Engineer: The target is an acylphosphatase from Methanolobus: MKKRAEIIIHGRVQKAGFRDFIDEIAFDLDLNGRVRNLDDGTVQVICEGEDSSITILLEKVNITQYPIKVMSIDVVYKEPTGEYSTFDIIREEDLKEAMYEKIDTMVMHLRGICLSP

The starting nanobody, numbered sequentially along its chain, is: QVQLQESGGGLVAAGGSLRLSCAASGNTFNIDTMGWYRQAPGKERELVASISIGGIRVYADSVKGRFTISRDNAKNTVYLAMASLKPEDTAVYYCAAALRTGGILPLIYEEDYQYWGQGTQVTVSS

Modelled complex:
Amino acid sequence: MKKRAEIIIHGRVQKAGFRDFIDEIAFDLDLNGRVRNLDDGTVQVICEGEDSSITILLEKVNITQYPIKVMSIDVVYKEPTGEYSTFDIIREEDLKEAMYEKIDTMVMHLRGICLSP
Amino acid sequence: QVQLQESGGGLVAAGGSLRLSCAASGNTFNIDTMGWYRQAPGKERELVASISIGGIRVYADSVKGRFTISRDNAKNTVYLAMASLKPEDTAVYYCAAALRTGGILPLIYEEDYQYWGQGTQVTVSS
Repeated sequence: MKKRAEIIIHGRVQKAGFRDFIDEIAFDLDLNGRVRNLDDGTVQVICEGEDSSITILLEKVNITQYPIKVMSIDVVYKEPTGEYSTFDIIREEDLKEAMYEKIDTMVMHLRGICLSP
Repeated sequence: QVQLQESGGGLVAAGGSLRLSCAASGNTFNIDTMGWYRQAPGKERELVASISIGGIRVYADSVKGRFTISRDNAKNTVYLAMASLKPEDTAVYYCAAALRTGGILPLIYEEDYQYWGQGTQVTVSS
């Protein structure tokens, strides 16, 4: 049976390799969706696929292995949307870099036409 | 052989908060999942939230972000912190507990729970 799970992982979880670890699990289980770090220090996973595969993912991510310590996991189950055809990692470096490029472009534009700062 | 005692229900204005508690007593050694169900007038009883002994939590979509389930394993007590309450949250809230199944995920189906409290009324006035 296909399901969608919206997962929030709490703890010391925004450390090198954890999102890659989750991505590897999702690939092995043929799950689609995404994983990302949230600004509140949690890791968000959205995944769609077989209910049994989602269960295995939840079991495997519930780890304590330095530097990672999962302290709790929140799950909401929903009907699958089909919006994901792959499983992707959303990295804050990419988001920060894109934001800095936008800010730099805006600043250069304002300086070039002498608008207010 | 397991008794569940709920407390904390009552009348509250919309937008308000309540905290429900449920203490388990008796032969609690094999209890794993504890959870909260609710039943509004004319509706079927529905899962609100459940939590495994290991701290994995499942929420109904309708309460995500507003309600928080937690537990104190030393006291065999489960809590439901309810915030931003709406009139549609009005219901009798039941504490439930289930025996260990060997899995780590909290149970989400009503028939998997062996022990039930008598219920506590939550009324949200608008």

All structures and binding outcomes here are computed rather than measured.

Is R57Q, in CDR2, predicted to harm or help the complex?

Analyst: Harm it, badly. Arg57 pairs its backbone with target Ile73 and Val75, hydrogen-bonds to Ser72, and packs against Asp74 in a salt bridge. With glutamine, no reliable pose emerges, perhaps because this acidic spot favors a positive charge. Arg57 stays.

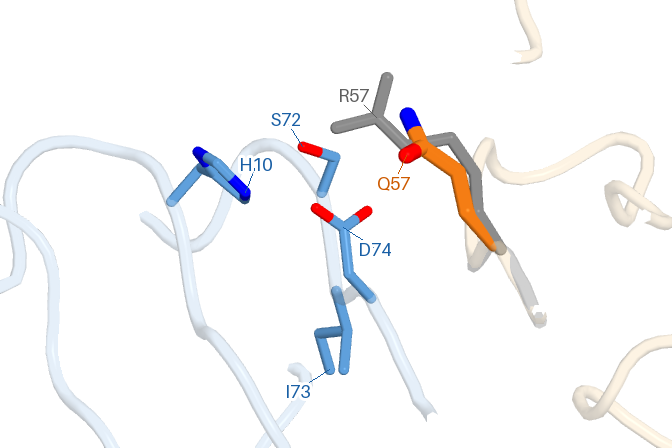
R57Q is overlaid on the earlier pose near target Ser72 and Asp74, with the old side chain gray, the new one orange and target residues blue. In every panel, a dashed line is a polar contact in that particular model; a bond that most other predictions lack is treated as absent in the text.

Engineer: Is G55D, also in CDR2, neutral for predicted binding?

Analyst: No, it's beneficial. Gly55 only grazes target Ser72 and Ile73, whereas Asp55 forms a backbone hydrogen bond with Ile73. A less flexible residue may steady the loop against that strand. This becomes the incumbent.

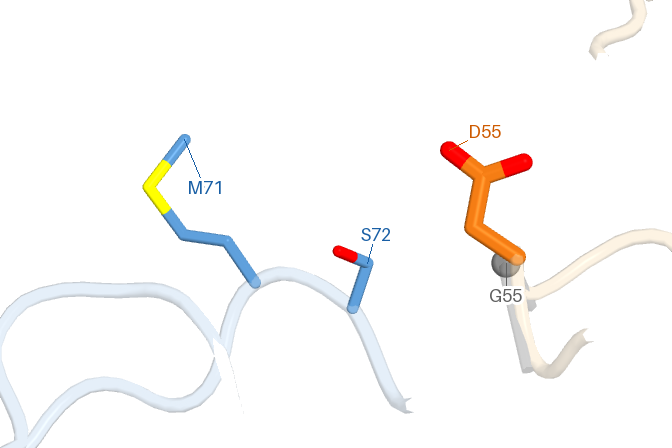
G55D is shown beside target Met71 and Ser72.

Engineer: Can you tell me whether L105M/I108E, in CDR3, improves predicted affinity?

Analyst: No, it drops sharply. Leu105 rests on the target helix at Thr55 and Leu58, and Ile108 on target Tyr77, but the variant has no dependable pose. A charge replacing a hydrophobic contact could be costly, though the two mutations can't be separated. Neither is kept.

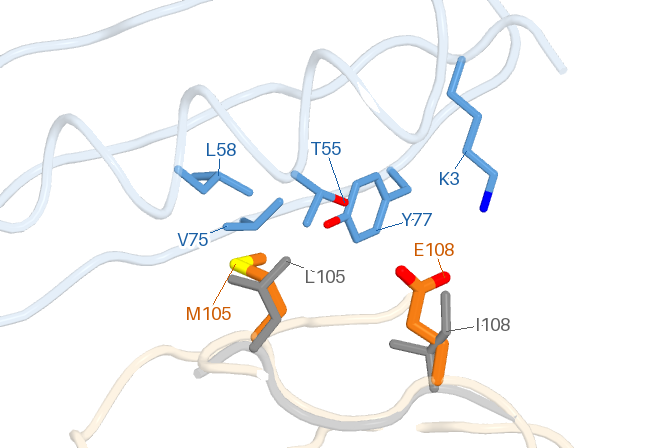
L105M/I108E is overlaid on the earlier pose near target Thr55, Leu58 and Tyr77.

Engineer: Does D55N show enhanced predicted affinity over the incumbent?

Analyst: Yes, enhanced. Asn55 retains the backbone bond to target Ile73 and adds packing against Ser72. A neutral amide probably sits more comfortably than a carboxylate on this rather acidic face. Asn55 carries forward.

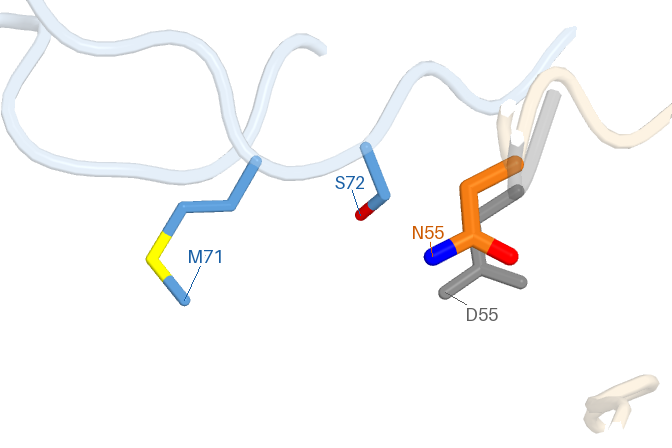
D55N is shown beside target Met71 and Ser72.

Engineer: Is N55G/G103S expected to hurt or help?

Analyst: Hurt. Gly55 gives up the backbone bond to target Ile73 and the packing on Ser72. In CDR3, Gly103 has no lasting contact, and Ser103 merely brushes target Glu59. The earlier trials suggest the return to glycine is responsible, although serine may contribute. The incumbent stands.

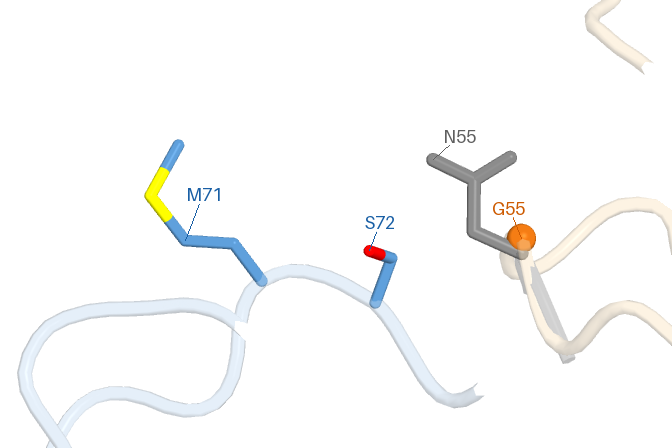
N55G is shown beside target Met71 and Ser72.

Engineer: Is I104P/L105R a neutral change in the predictions?

Analyst: No, it's strongly beneficial, and becomes the incumbent. Ile104 lies against target Glu59, while Pro104 settles on the helix at target Thr55 and Ile56. Arg105 only skims Thr55, giving up leucine's packing there and on Leu58.

CDR2 gains too: Gly54 hydrogen-bonds to target Asn62, Asn55 bonds to the backbone of target Met71, and the binder's Ile56 reaches target Leu58. Binder Tyr59 loses its packing on Asp74, and framework Lys64 its salt bridge to Glu6. Proline's rigidity may reseat the loops, but neither mutation can be credited alone.

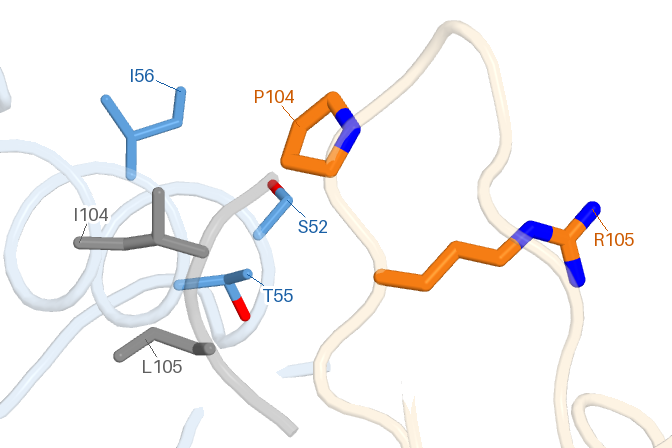
I104P/L105R is shown near target Ser52, Thr55 and Ile56, with the old binder overlaid on the new pose.

Engineer: Does Y59E, in CDR2, improve the modelled affinity?

Analyst: No, it drops. Both tyrosine and glutamate make the backbone bond to target Val75, so the side chain is the likely cause. A negative charge near target Asp74 should be unfavorable. Tyr59 stays.

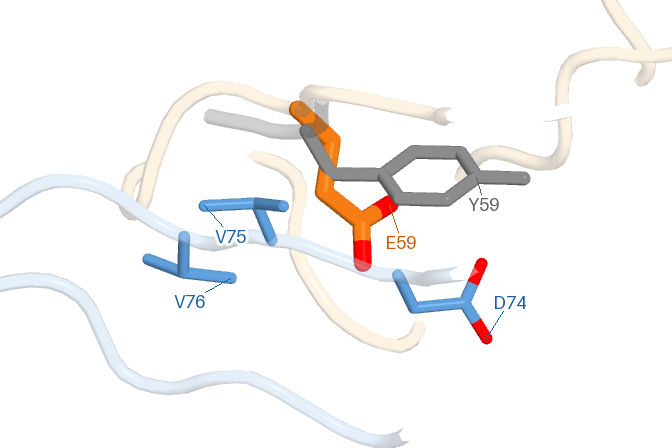
Y59E is shown beside target Asp74, Val75 and Val76.

Engineer: Is R105A predicted to bind more tightly than the incumbent?

Analyst: No, comparably. Either residue makes only glancing contact with target Thr55. Arginine therefore seems to add little, which points toward Pro104, or the removal of leucine, as the source of the earlier gain. Arg105 remains.

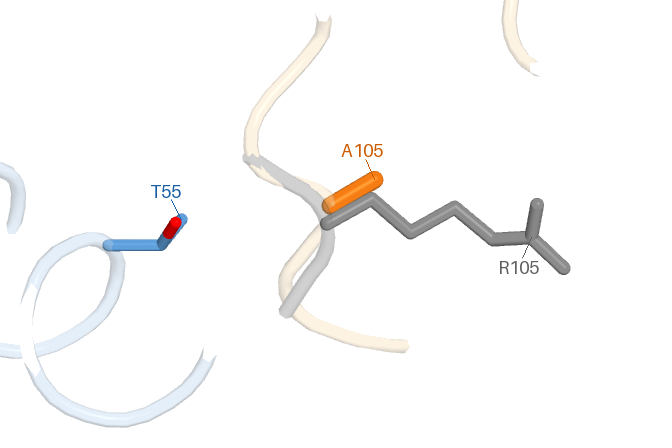
R105A is shown beside target Thr55.

Engineer: Is R57K harmful or helpful to the modelled complex?

Analyst: Neither; roughly neutral. Lys57 preserves the backbone bonds to target Ile73 and Val75 but loses the Ser72 hydrogen bond and Asp74 salt bridge. Those particular contacts appear dispensable when a long, positive side chain remains. The incumbent keeps arginine.

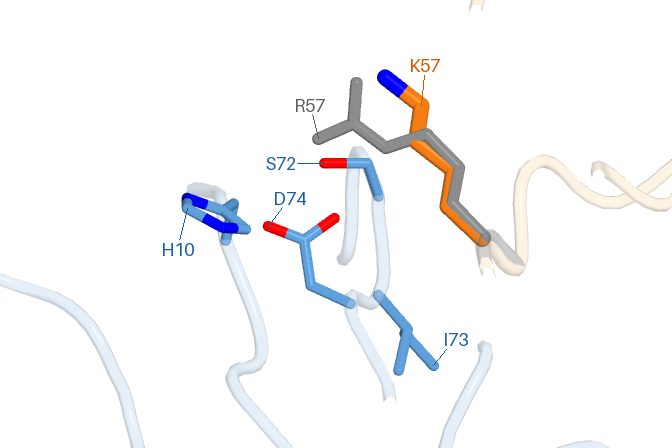
R57K is shown near target His10, Ser72, Ile73 and Asp74.

Engineer: Is Y59F neutral as far as predicted binding goes?

Analyst: Yes, neutral. Phe59 holds the backbone bond to target Val75 and adds packing against Asp74, to no clear benefit. Tyrosine's hydroxyl seems unnecessary, but the incumbent is unchanged.

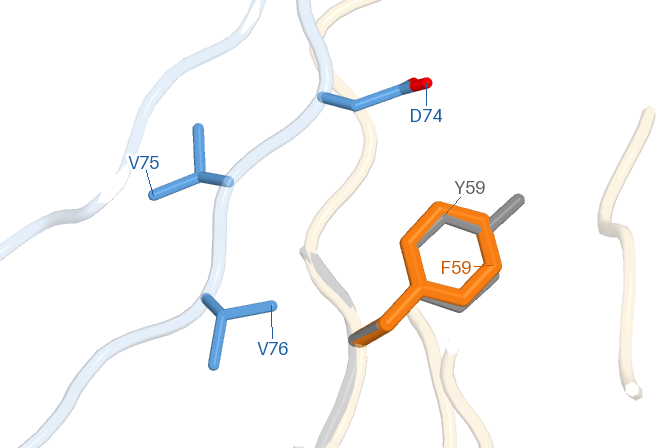
Y59F is shown beside target Asp74, Val75 and Val76.

Engineer: Can you say whether V58I/Y59L, in CDR2, raises predicted affinity?

Analyst: No, it holds steady. Ile58 leans on target Tyr77 as valine does, and Leu59 still pairs with Val75. In CDR3, Pro106 gains contact with Tyr77 while Pro104 loses Thr55. Position 59 apparently needs no aromatic ring, at least alongside Ile58. Neither mutation is adopted.

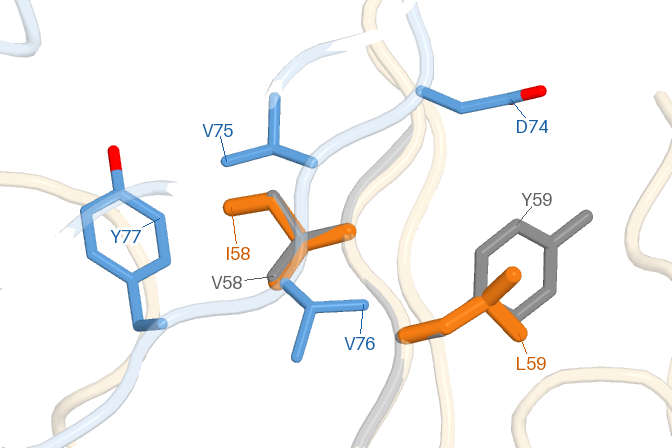
V58I/Y59L is shown along target Asp74 to Tyr77.

Engineer: Does Y59D/I108L show enhanced affinity in the predictions?

Analyst: No, greatly diminished. Asp59 keeps the backbone bond to target Val75 but brings its negative charge close to Asp74. Leu108 packs against target Tyr77 like isoleucine, and Pro104 picks up Glu59. Repulsion is the likeliest explanation, echoing Y59E, though leucine's share is unknown. Both are dropped.

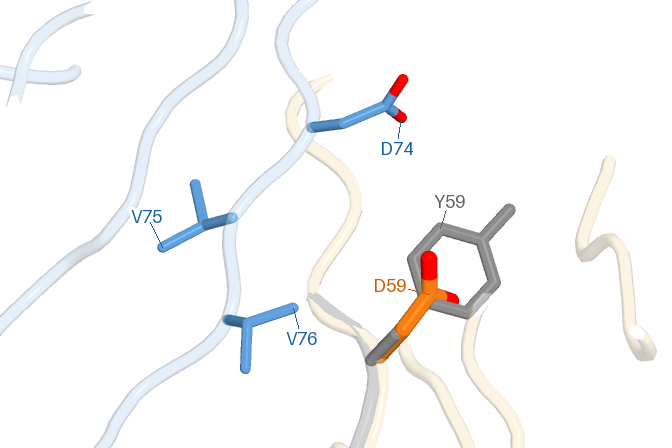
Y59D is shown beside target Asp74, Val75 and Val76.

Engineer: Is I56S, in CDR2, predicted to be harmful or helpful?

Analyst: Very harmful. The binder's Ile56 nestles against target Leu58 and Ile73, bridging helix and strand. With serine, the complex has no convincing pose. A small polar residue presumably leaves that hydrophobic patch unfilled. Isoleucine stays.

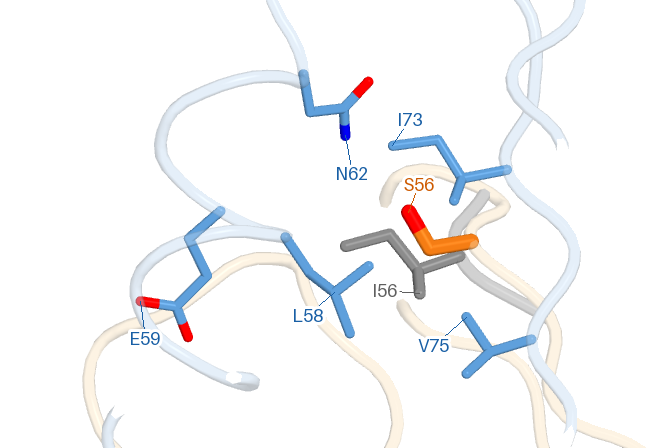
I56S is overlaid on the earlier pose near target Leu58, Asn62 and Ile73.

Engineer: Is R57E/R105K expected to be neutral for binding?

Analyst: No, it's severely detrimental. No trustworthy pose remains to replace Arg57's bonds along the target strand or Arg105's light touch on Thr55. Since position 105 tolerates alanine, suspicion falls on Glu57, which would face target Asp74 with a like charge. The incumbent stands.

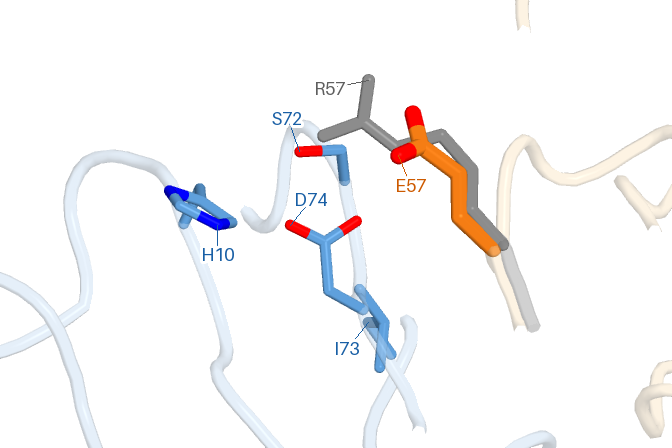
R57E is overlaid on the earlier pose near target Ser72 and Asp74.

Engineer: Does Y109V, in CDR3, improve predicted affinity?

Analyst: No, it falls. Tyr109 hydrogen-bonds to Asp51 on the target helix. Valine, short and nonpolar, makes no stable contact, and binder Pro106 also loses its packing on Asp51. Tyrosine probably helps secure this end of the loop, and it stays.

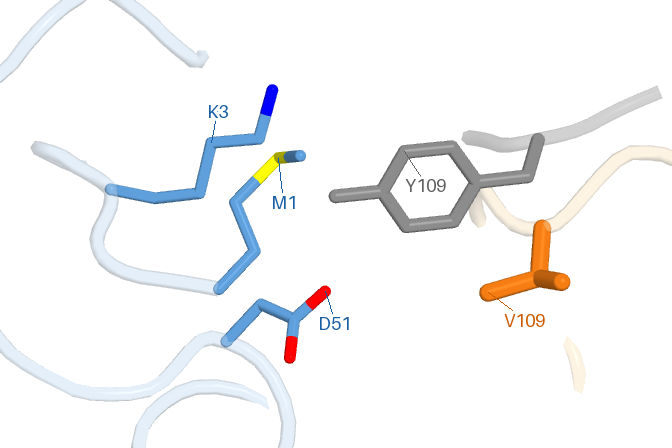
Y109V is shown near target Met1, Lys3 and Asp51.

Engineer: Does I56Y surpass the incumbent in predicted affinity?

Analyst: No, it's far weaker. Like isoleucine, Tyr56 packs against target Leu58 and Ile73, and it adds packing on Asn62 and hydrogen bonds to Asn62 and the Leu58 backbone. Binder Arg57 and Arg105 gain packing on Asp74 and Thr55, respectively. However, Pro104 leaves target Thr55 and Ile56, and Pro106 leaves Asp51. The bulky ring may pry CDR3 off the helix, outweighing its new bonds. It isn't kept.

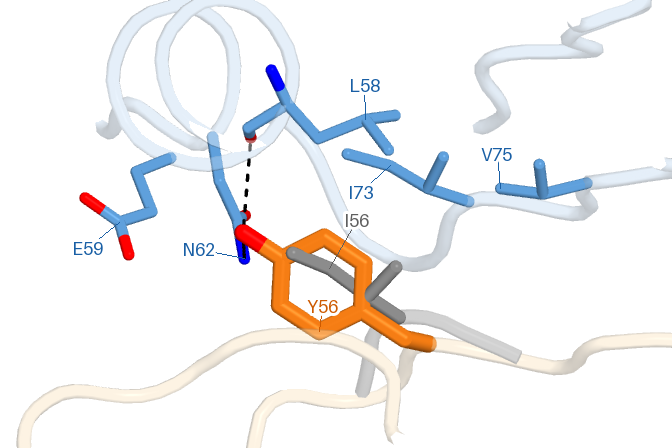
I56Y is shown near target Leu58, Asn62 and Ile73.

Engineer: Does R57G/R105S harm or help the predicted complex?

Analyst: It harms it greatly. Gly57 retains the backbone bonds to target Ile73 and Val75, but the Ser72 bond and Asp74 salt bridge vanish, and the binder shifts position. Ser105, like arginine, just grazes target Thr55. Losing the long, positive side chain at 57 is the probable cause, though this trial doesn't isolate it. Both arginines stay.

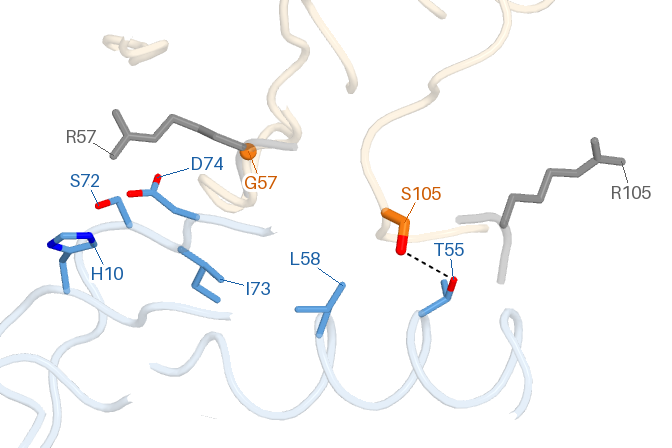
R57G/R105S is shown near target Thr55, Ser72 and Asp74.

Engineer: Which design is best overall?

Analyst: The incumbent carrying G55N/I104P/L105R, predicted to bind far better than the start, with a confidently modelled interface: QVQLQESGGGLVAAGGSLRLSCAASGNTFNIDTMGWYRQAPGKERELVASISIGNIRVYADSVKGRFTISRDNAKNTVYLAMASLKPEDTAVYYCAAALRTGGPRPLIYEEDYQYWGQGTQVTVSS

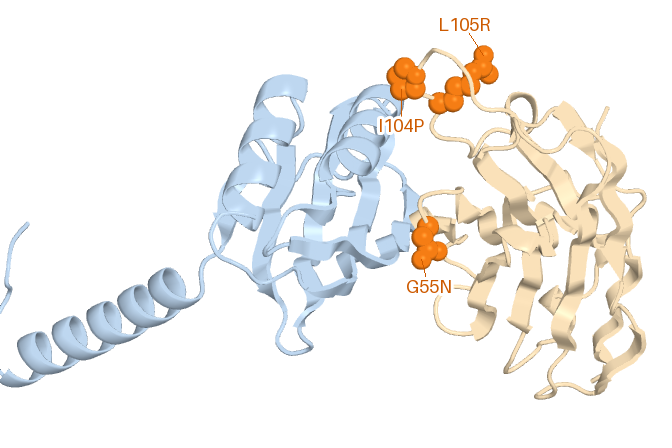
The final complex shows the target in pale blue, the binder in pale orange and side chains differing from the start as orange spheres.

Engineer: What does this target want from a binder?

Analyst: The predictions favor a CDR2 that pairs its backbone, through positions 55, 57 and 59, with the target strand at Ile73 and Val75. They prefer asparagine at 55, a medium-sized hydrophobe like isoleucine at 56, and arginine or lysine at 57. Position 58 accepts valine or isoleucine, and 59 an uncharged, largely hydrophobic side chain. Framework Asp61 and Lys64 form salt bridges to target Lys78 and Asp74, though neither is varied.

In CDR3, the favored design has Pro104 and Pro106 against the helix, a hydrophobe at 108 on target Tyr77, and Tyr109 bonding to target Asp51. Position 105 accepts either arginine or alanine.

The predictions disfavor acidic residues at 57 or 59, near target Asp74, and losing the positive charge at 57. They also argue against glycine at 55, a small polar or bulky aromatic residue at 56, and a short nonpolar one at 109.